# Shaping a two-helix minibinder for an ENTH domain-containing protein

How can a small protein cover a surface that mixes large aromatic rings and aliphatic side chains with a polar histidine? Nonpolar groups need close packing, while polar groups need new hydrogen-bond partners when they lose contact with water. This is the problem posed by a mostly helical site on the target, an ENTH domain-containing protein from Euteleostomi.

Target sequence: MSGQTLTDRIAAAQYQLTGSDMARAVCKATTHEVMAPKKKHLEYLVSATNTTNVNIPQMADTLFERATNASWVVVFKALVTTHHMCVHGNEAMTCLHSSDGTDDT

Starting minibinder, 71 residues: DSHKEKLKRIIKIFEIILELLSELKKEVEEYAKEADDEEAEKLKILIKMIEEEEKEVRADIEKLKKIIENQ

Nothing here is measured: the structures are computed, and each change in binding reflects how a structure prediction model scores that variant's interface.

At the start, the binder's first helix runs from the target's Ala92 and Met93, past Leu79, to Trp72. Its second helix covers the target's Phe76 and hydrogen-bonds to His83. In each round, a script makes substitutions in the template, meaning the best design so far.

## 1. What do F14L, I16T and L24A do to the starting design?

The variant is predicted to bind worse, so the template stays. In the binder's first helix, Phe14 rests against target residues His83, Cys86, Val87 and Met93, Leu24 meets the target's Trp72 and Phe76, and Ile16 has no lasting contact. The variant cannot be placed reliably. Leucine may fill the space of the phenylalanine ring poorly, but this round cannot separate the three substitutions.

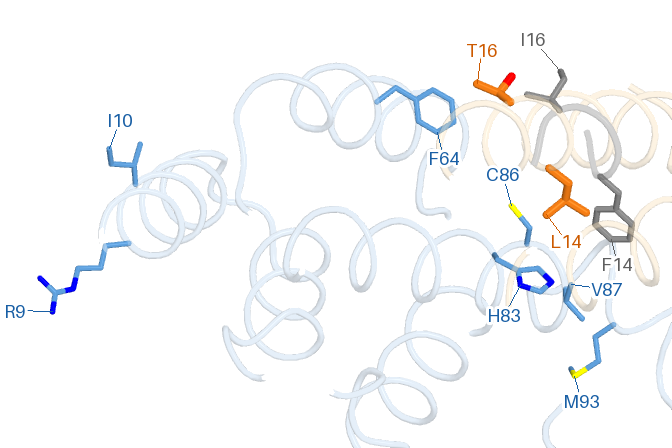
F14L and I16T, with old side chains in gray, new ones in orange, and target residues including His83, Cys86, Val87 and Met93 in blue. Only one of the repeated predictions is pictured each time, with dashes for its possible hydrogen bonds; the text follows the consensus of the predictions, so the two can differ.

## 2. How does the pair L20R and M49L fare?

Predicted affinity is higher, and both substitutions enter the template. Binder Arg20 keeps the old leucine's contact with target Leu79 and adds a hydrogen bond to the target backbone at Ala67, using both its hydrocarbon stem and its polar tip. On the second helix, Leu49 touches target Phe76, as methionine does, and also reaches Met35.

The binder shifts, and its His3, Leu7 and Ile10 give up their contacts with the target's Ala92 or Met93. Those contacts appear expendable, though either substitution could be behind the gain.

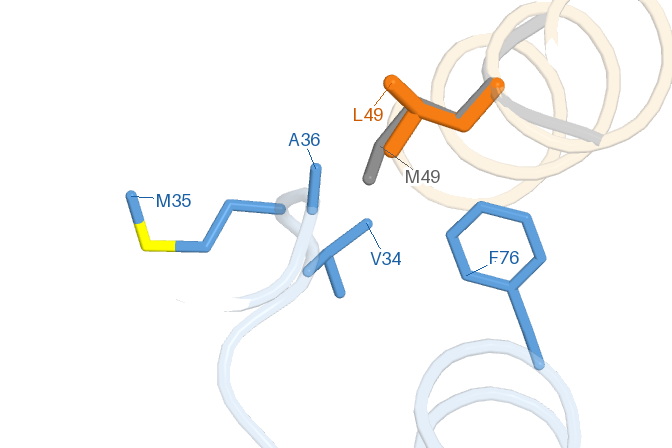
M49L beside target Val34, Met35, Ala36 and Phe76, with the old binder laid onto the new pose.

## 3. What follows from L46Y, E53A and E56K?

This design is far inferior by the score and is dropped. On the template's second helix, Leu46 nestles among target Trp72, Val73 and Phe76. Binder Glu53 lies against target Phe76 and Val80 and hydrogen-bonds to His83, which binder Glu56 only grazes. No dependable pose emerges for the variant. Alanine cannot supply that hydrogen bond, and tyrosine may crowd the aromatic rings, so both are plausible causes.

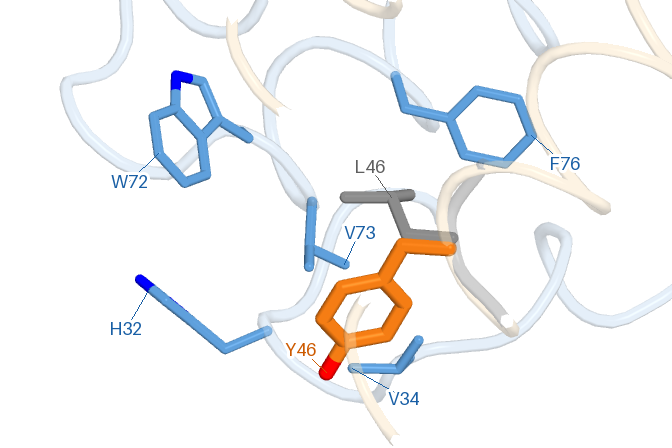
L46Y near target Trp72, Val73 and Phe76, with the variant laid onto the earlier pose.

## 4. Where do L21V, V28M and V57S lead?

They lead to lower predicted affinity, and none is kept. Binder Val21 retains leucine's contacts with target Phe76 and Leu79 and adds Val75, while binder Met28 stays on target Trp72. Serine at binder position 57 hydrogen-bonds to target His83, against which valine simply rests.

However, the pose moves. Contacts form near the binder's N-terminus, but its Phe14 leaves target Val87 and its Ile17 leaves target Thr82 and His83. The lost central packing may outweigh the additions.

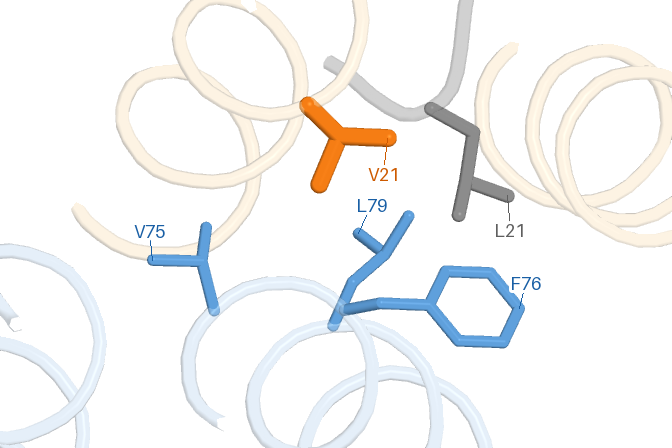
L21V with target Val75, Phe76 and Leu79.

## 5. What is the effect of L49R with E53D?

The pair is predicted to bind much worse and is discarded. In the template, Leu49 bridges target Met35 and Phe76, and Glu53 spans target Phe76, Val80 and His83. The variant has no trustworthy placement. Aspartate keeps the charge but is one carbon shorter, so it may fall short of the histidine, while arginine brings a charge beside nonpolar side chains.

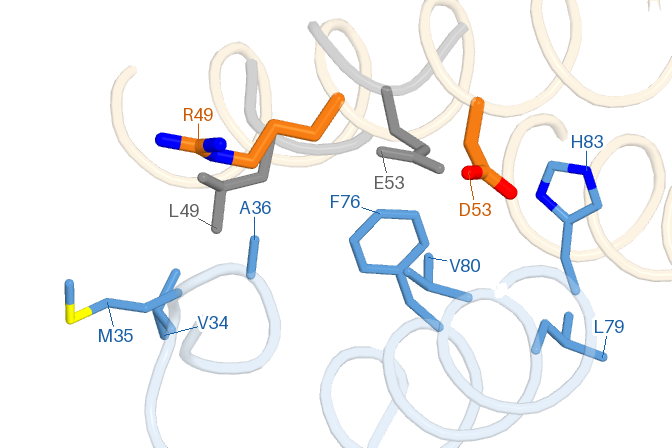
E53D and L49R with target residues including Met35, Phe76, Val80 and His83.

## 6. How does the binder respond to I45F, I50W and V57Y?

Predicted affinity is far lower, leaving the template unchanged. The original second-helix residues are compact: Ile45 brushes target Val34, Ile50 sits on target Phe76, and Val57 sits on target His83. With aromatic rings at all three positions, the model cannot settle on a pose. Overcrowding is a reasonable inference, though no single ring can be blamed.

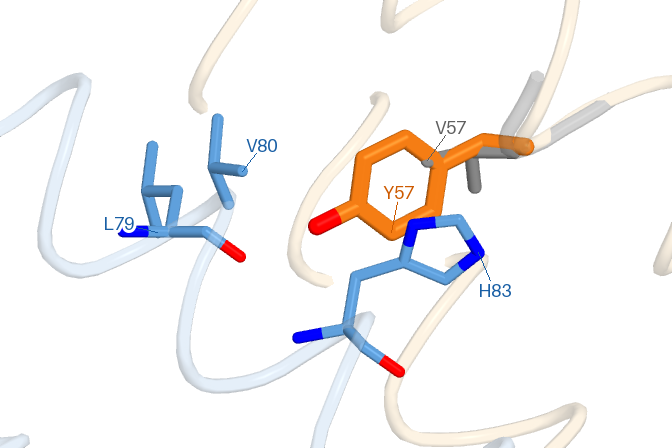
V57Y near target Leu79, Val80 and His83, with the variant superimposed on the earlier pose.

## 7. What comes of K12V, E27L and K42Y?

The result is much inferior by the score and is set aside. In the template, Glu27 lies against target Trp72 and hydrogen-bonds to it, Lys42 skims target Val34, and Lys12 has no regular partner. The variant's position on the target is uncertain. All three substitutions replace a charged side chain with a more hydrophobic one, but these sparse contacts do not explain so large a loss.

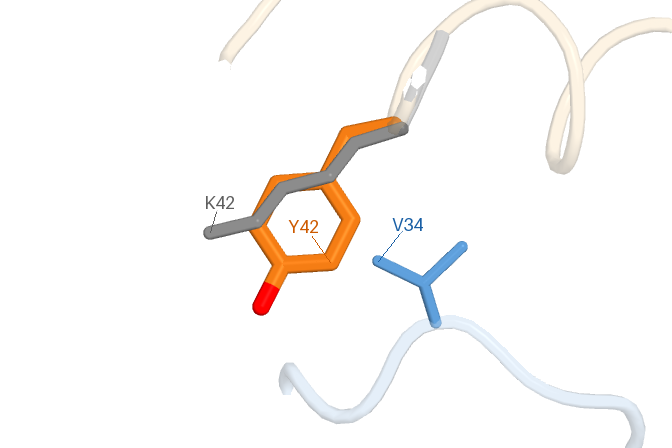
K42Y beside target Val34, with the variant laid onto the earlier pose.

## 8. What does L24A do alone?

It is predicted to bind better, and Ala24 joins the template. Binder Leu24 contacts target Trp72 and Phe76, whereas alanine makes no consistent contact here. Elsewhere, binder Ile17 gains target Leu79 and binder Leu21 loses target Phez76. A small, helix-favoring residue may let the first helix settle more comfortably beside the rings. The result also suggests that the loss in round 1 owes more to F14L or I16T.

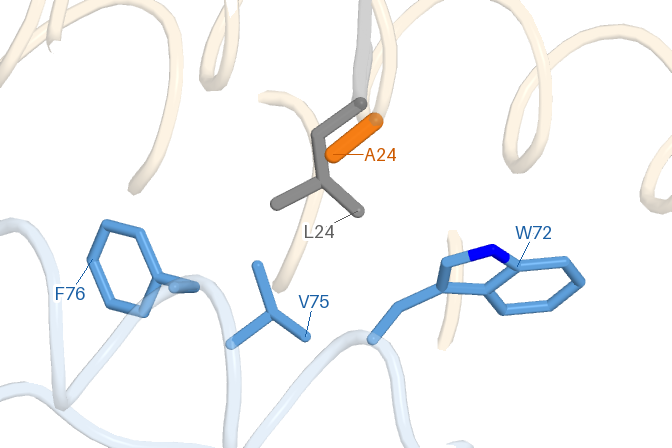
L24A with target Trp72, Val75 and Phe76.

## 9. How do I10Q and V28W compare with the template?

Together they are inferior by the score, and neither carries forward. Binder position 10 trades packing against target Thr94 for a hydrogen bond to the backbone of Cys86. Binder Trp28 meets target Trp72 as valine does, but binder Glu27 loses all contact with that ring, and other packing rearranges around target Val34 and Phe76. The bulky tryptophan may disturb its neighbors more than the new bond can repay.

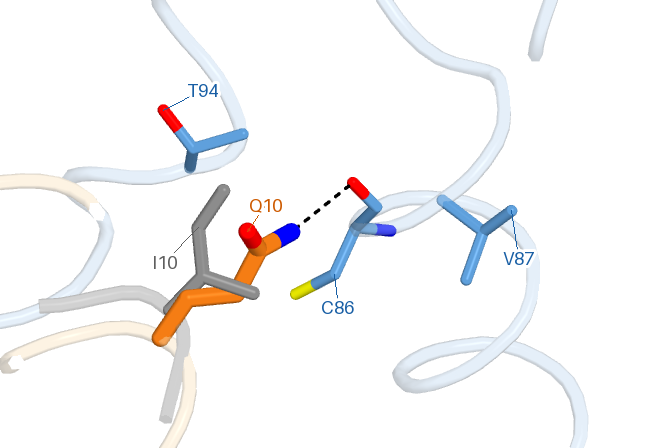
I10Q with target Cys86, Val87 and Thr94.

## 10. What happens with Y31L, L49Q and E56Y?

Predicted affinity falls steeply, so the template stands. Binder position 31 still touches target Trp72, and position 56 remains at the fringe of target His83. Binder Gln49 keeps only Phe76 of leucine's target partners, losing Val34 and Met35. Binder Ile45 also leaves Val34, binder Phe14 leaves target Val87, and the hydrogen bond to Trp72 disappears. The cost may come from this widespread loosening.

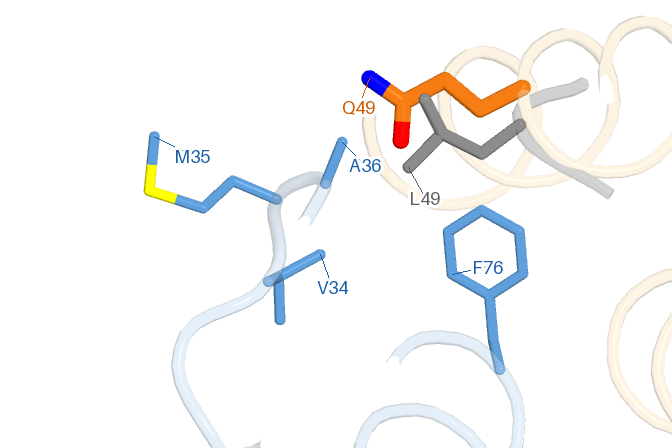
L49Q with target Val34, Met35, Ala36 and Phe76.

## 11. What do L49N and D60E bring?

This variant is predicted to bind far worse and is not retained. The template's Leu49 covers target Val34, Met35 and Phe76, while its Asp60 hydrogen-bonds to target His83. No reliable arrangement is found after the change. Short, polar asparagine may cover the patch poorly, and the longer glutamate may misplace its carboxylate.

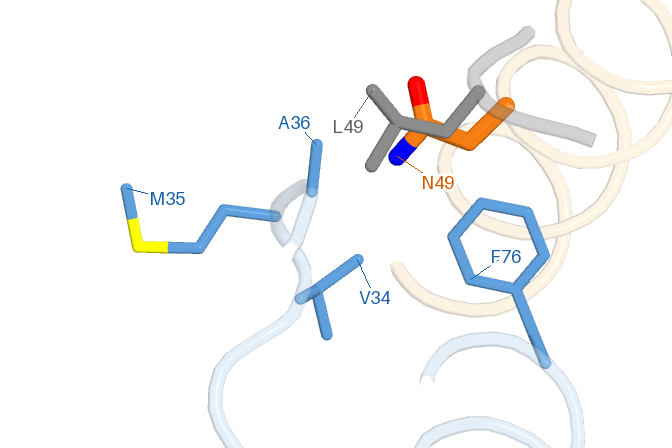
L49N beside target Val34, Met35, Ala36 and Phe76.

## 12. How do I17M, L49V and I50V turn out?

They are far inferior by the score, and the template is kept. Binder Ile17 fits against target Leu79, Thr82 and His83, while binder Leu49 and Ile50 share target Phe76. All three replacements are nonpolar, yet the variant lacks a convincing pose. Shape evidently matters too: the valines have less reach, and methionine is more flexible than isoleucine.

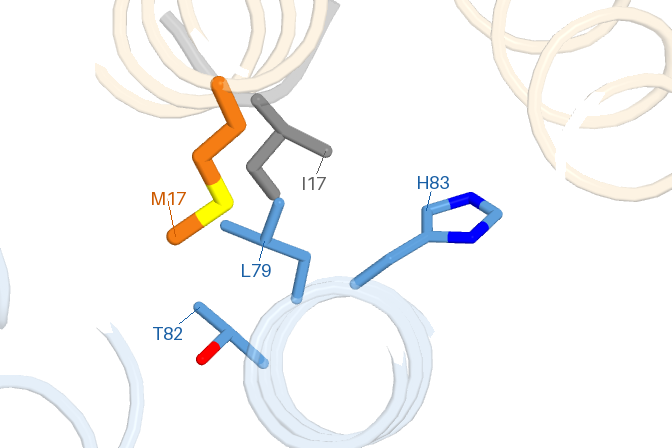
I17M near target Leu79, Thr82 and His83, with the variant overlaid on the earlier pose.

## 13. What does the single substitution L49M show?

Restoring the starting methionine lowers predicted affinity, so leucine stays. Both residues contact target Met35 and Phe76, but methionine touches Ala36 in place of Val34. Binder Leu21 regains target Phe76 without making up the difference. This isolated comparison favors leucine, perhaps because its branched end fits better between the target's loop and the ring.

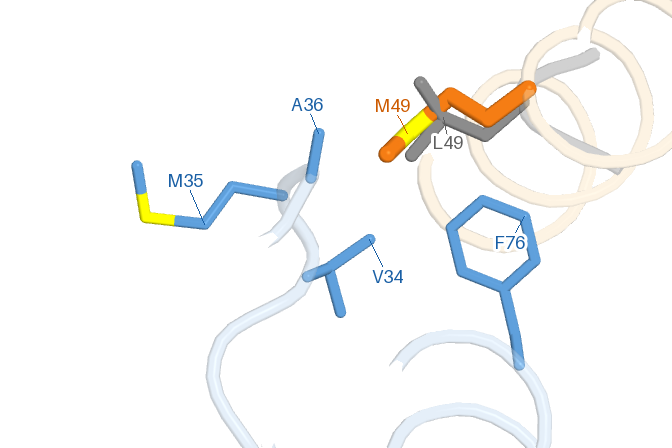
L49M with target Val34, Met35, Ala36 and Phe76.

## 14. What results from E27H, V28I and L49Q?

Predicted affinity is about the same, and the template is not replaced. Binder His27 and Ile28 both remain on target Trp72, although the glutamate's hydrogen bond is gone. Binder Gln49 exchanges leucine's packing for a hydrogen bond to the target backbone at Ala36.

The pose shifts, bringing binder Glu23 and Ala24 against Trp72 and taking binder Leu46 off it. Compared with round 10, this suggests that a polar residue at position 49 is tolerable when it finds a partner.

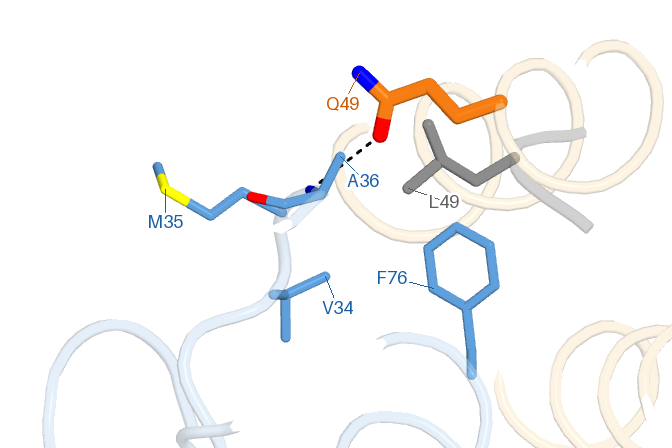
L49Q near target Val34, Met35, Ala36 and Phe76.

## 15. How does the design fare with I13M, E19I and E56R?

It is superior by the score and becomes the template. Binder Met13 keeps isoleucine's contact with target Cys86 but not with His97. Binder position 19 has no stable contact before or after, and Arg56, like the glutamate it replaces, hardly reaches target His83. The contacts do not explain the gain, which belongs to the set as a whole.

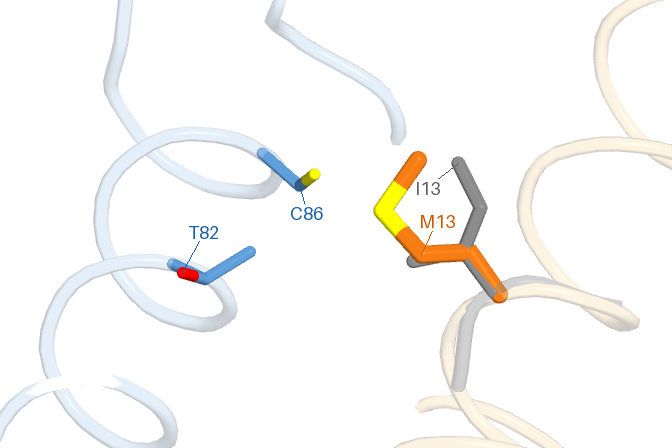
I13M beside target Thr82 and Cys86, with the old binder laid onto the new pose.

## 16. What is the outcome of I10T, I45T and I67K?

The variant is predicted to bind about equally well and is not adopted. Binder position 10 goes from packing against target Cys95 to grazing Thr94 and His97. Binder Thr45 preserves the contact with target Val34, and position 67 has no firm partner in either form. These peripheral positions appear to accept polar side chains.

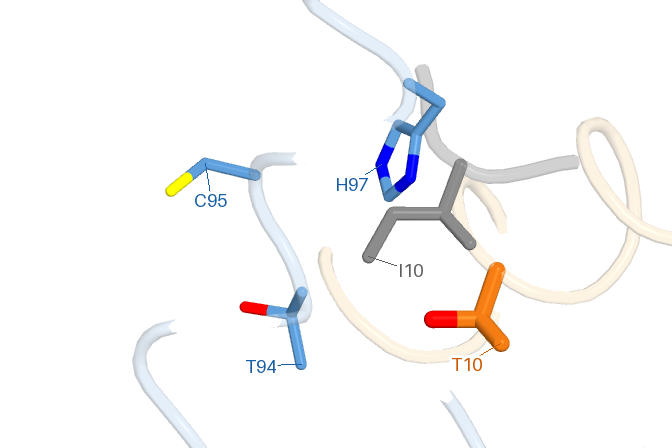
I10T with target Thr94, Cys95 and His97.

## 17. What does E41S do?

The score is essentially unchanged, and the template keeps Glu41. Neither glutamate nor serine at this second-helix position holds a contact with the target, which is consistent with the charge contributing little to the interface.

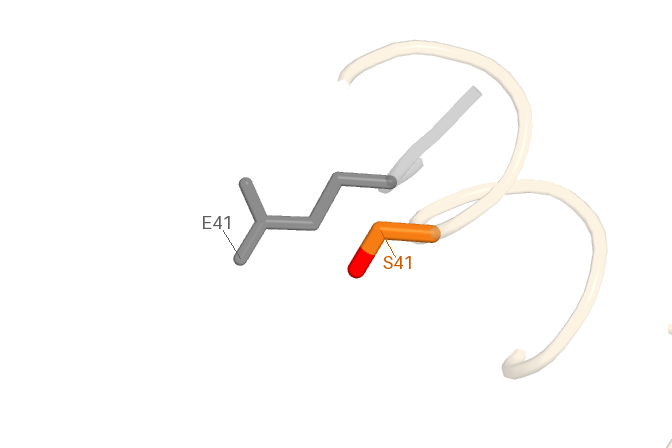
E41S, with no target residue near enough to be drawn.

## 18. Where do D1S, I10T and E27K take the design?

Predicted affinity is higher, and all three are carried forward. Binder position 1 has no sustained contact either way. Binder Thr10 gives up isoleucine's contact with target Cys95 and just brushes His97. Binder Lys27 lies against target Trp72 without glutamate's hydrogen bond, so that bond appears dispensable. Lysine's long chain and positive charge can suit an aromatic face, but no variant tests E27K alone.

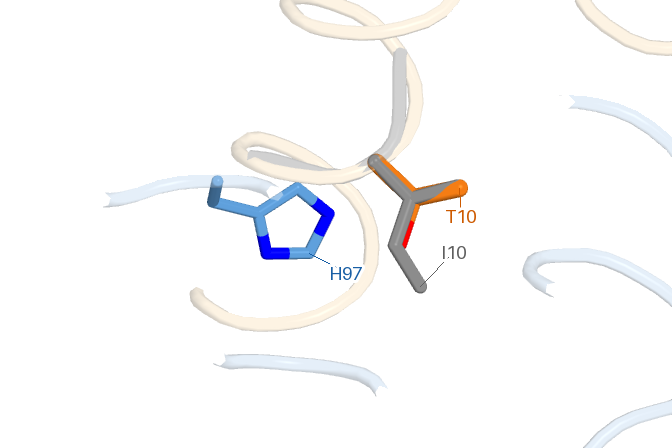
I10T near target His97, with the old binder superimposed on the new pose.

## 19. How do H3A and I45T fare?

They are roughly level with the template by the score, and neither is kept. Binder position 3 has no persistent contact as histidine or alanine. Binder Thr45 touches target Val34 just as isoleucine does, and, as in round 16, its methyl group may be enough for that contact.

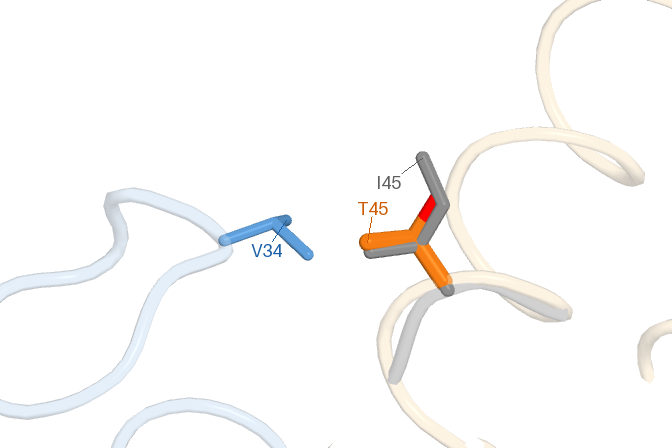
I45T beside target Val34.

## Which design comes out on top?

The best design is the one from round 18, carrying D1S, I10T, I13M, E19I, L20R, L24A, E27K, M49L and E56R. It is predicted to bind far better than the starting design, and its interface is modelled with confidence.

Final sequence: SSHKEKLKRTIKMFEIILIRLSEAKKKVEEYAKEADDEEAEKLKILIKLIEEEEKRVRADIEKLKKIIENQ

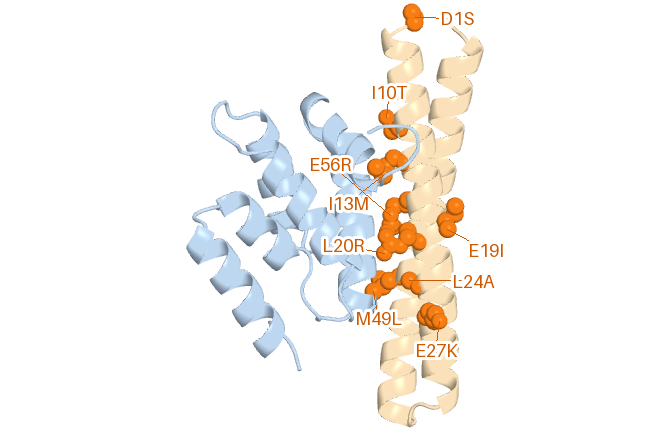
The whole final complex, with the target in pale blue, the binder in pale orange, and side chains that differ from the start as orange spheres.

## What does this target want from a binder?

The predictions favor a closely fitted nonpolar center. Binder Phe14 and Ile17 cover the target helix from Leu79 to Val87, while binder Leu21, Leu46, Leu49 and Ile50 surround target Phe76. Target Trp72 is flanked by binder Ala24, Lys27, Val28 and Tyr31. The clearest preferences, each tested alone, are alanine over leucine at position 24 and leucine over methionine at 49.

The favored designs also place polar groups where they have partners. Binder Glu53 and Asp60 hydrogen-bond to target His83, with binder Val57 packed alongside, and binder Arg20 reaches the target backbone at Ala67. Binder positions 3, 10, 41, 45 and 67 appear more permissive.

The evidence on what to avoid comes mostly from combined substitutions and is less certain. The predictions disfavor large aromatic rings at binder positions 28, 46, 50 and 57, trimming Phe14 or Leu21, altering the acids that meet target His83, and giving position 49 a side chain that neither packs against the target's loop nor hydrogen-bonds to it.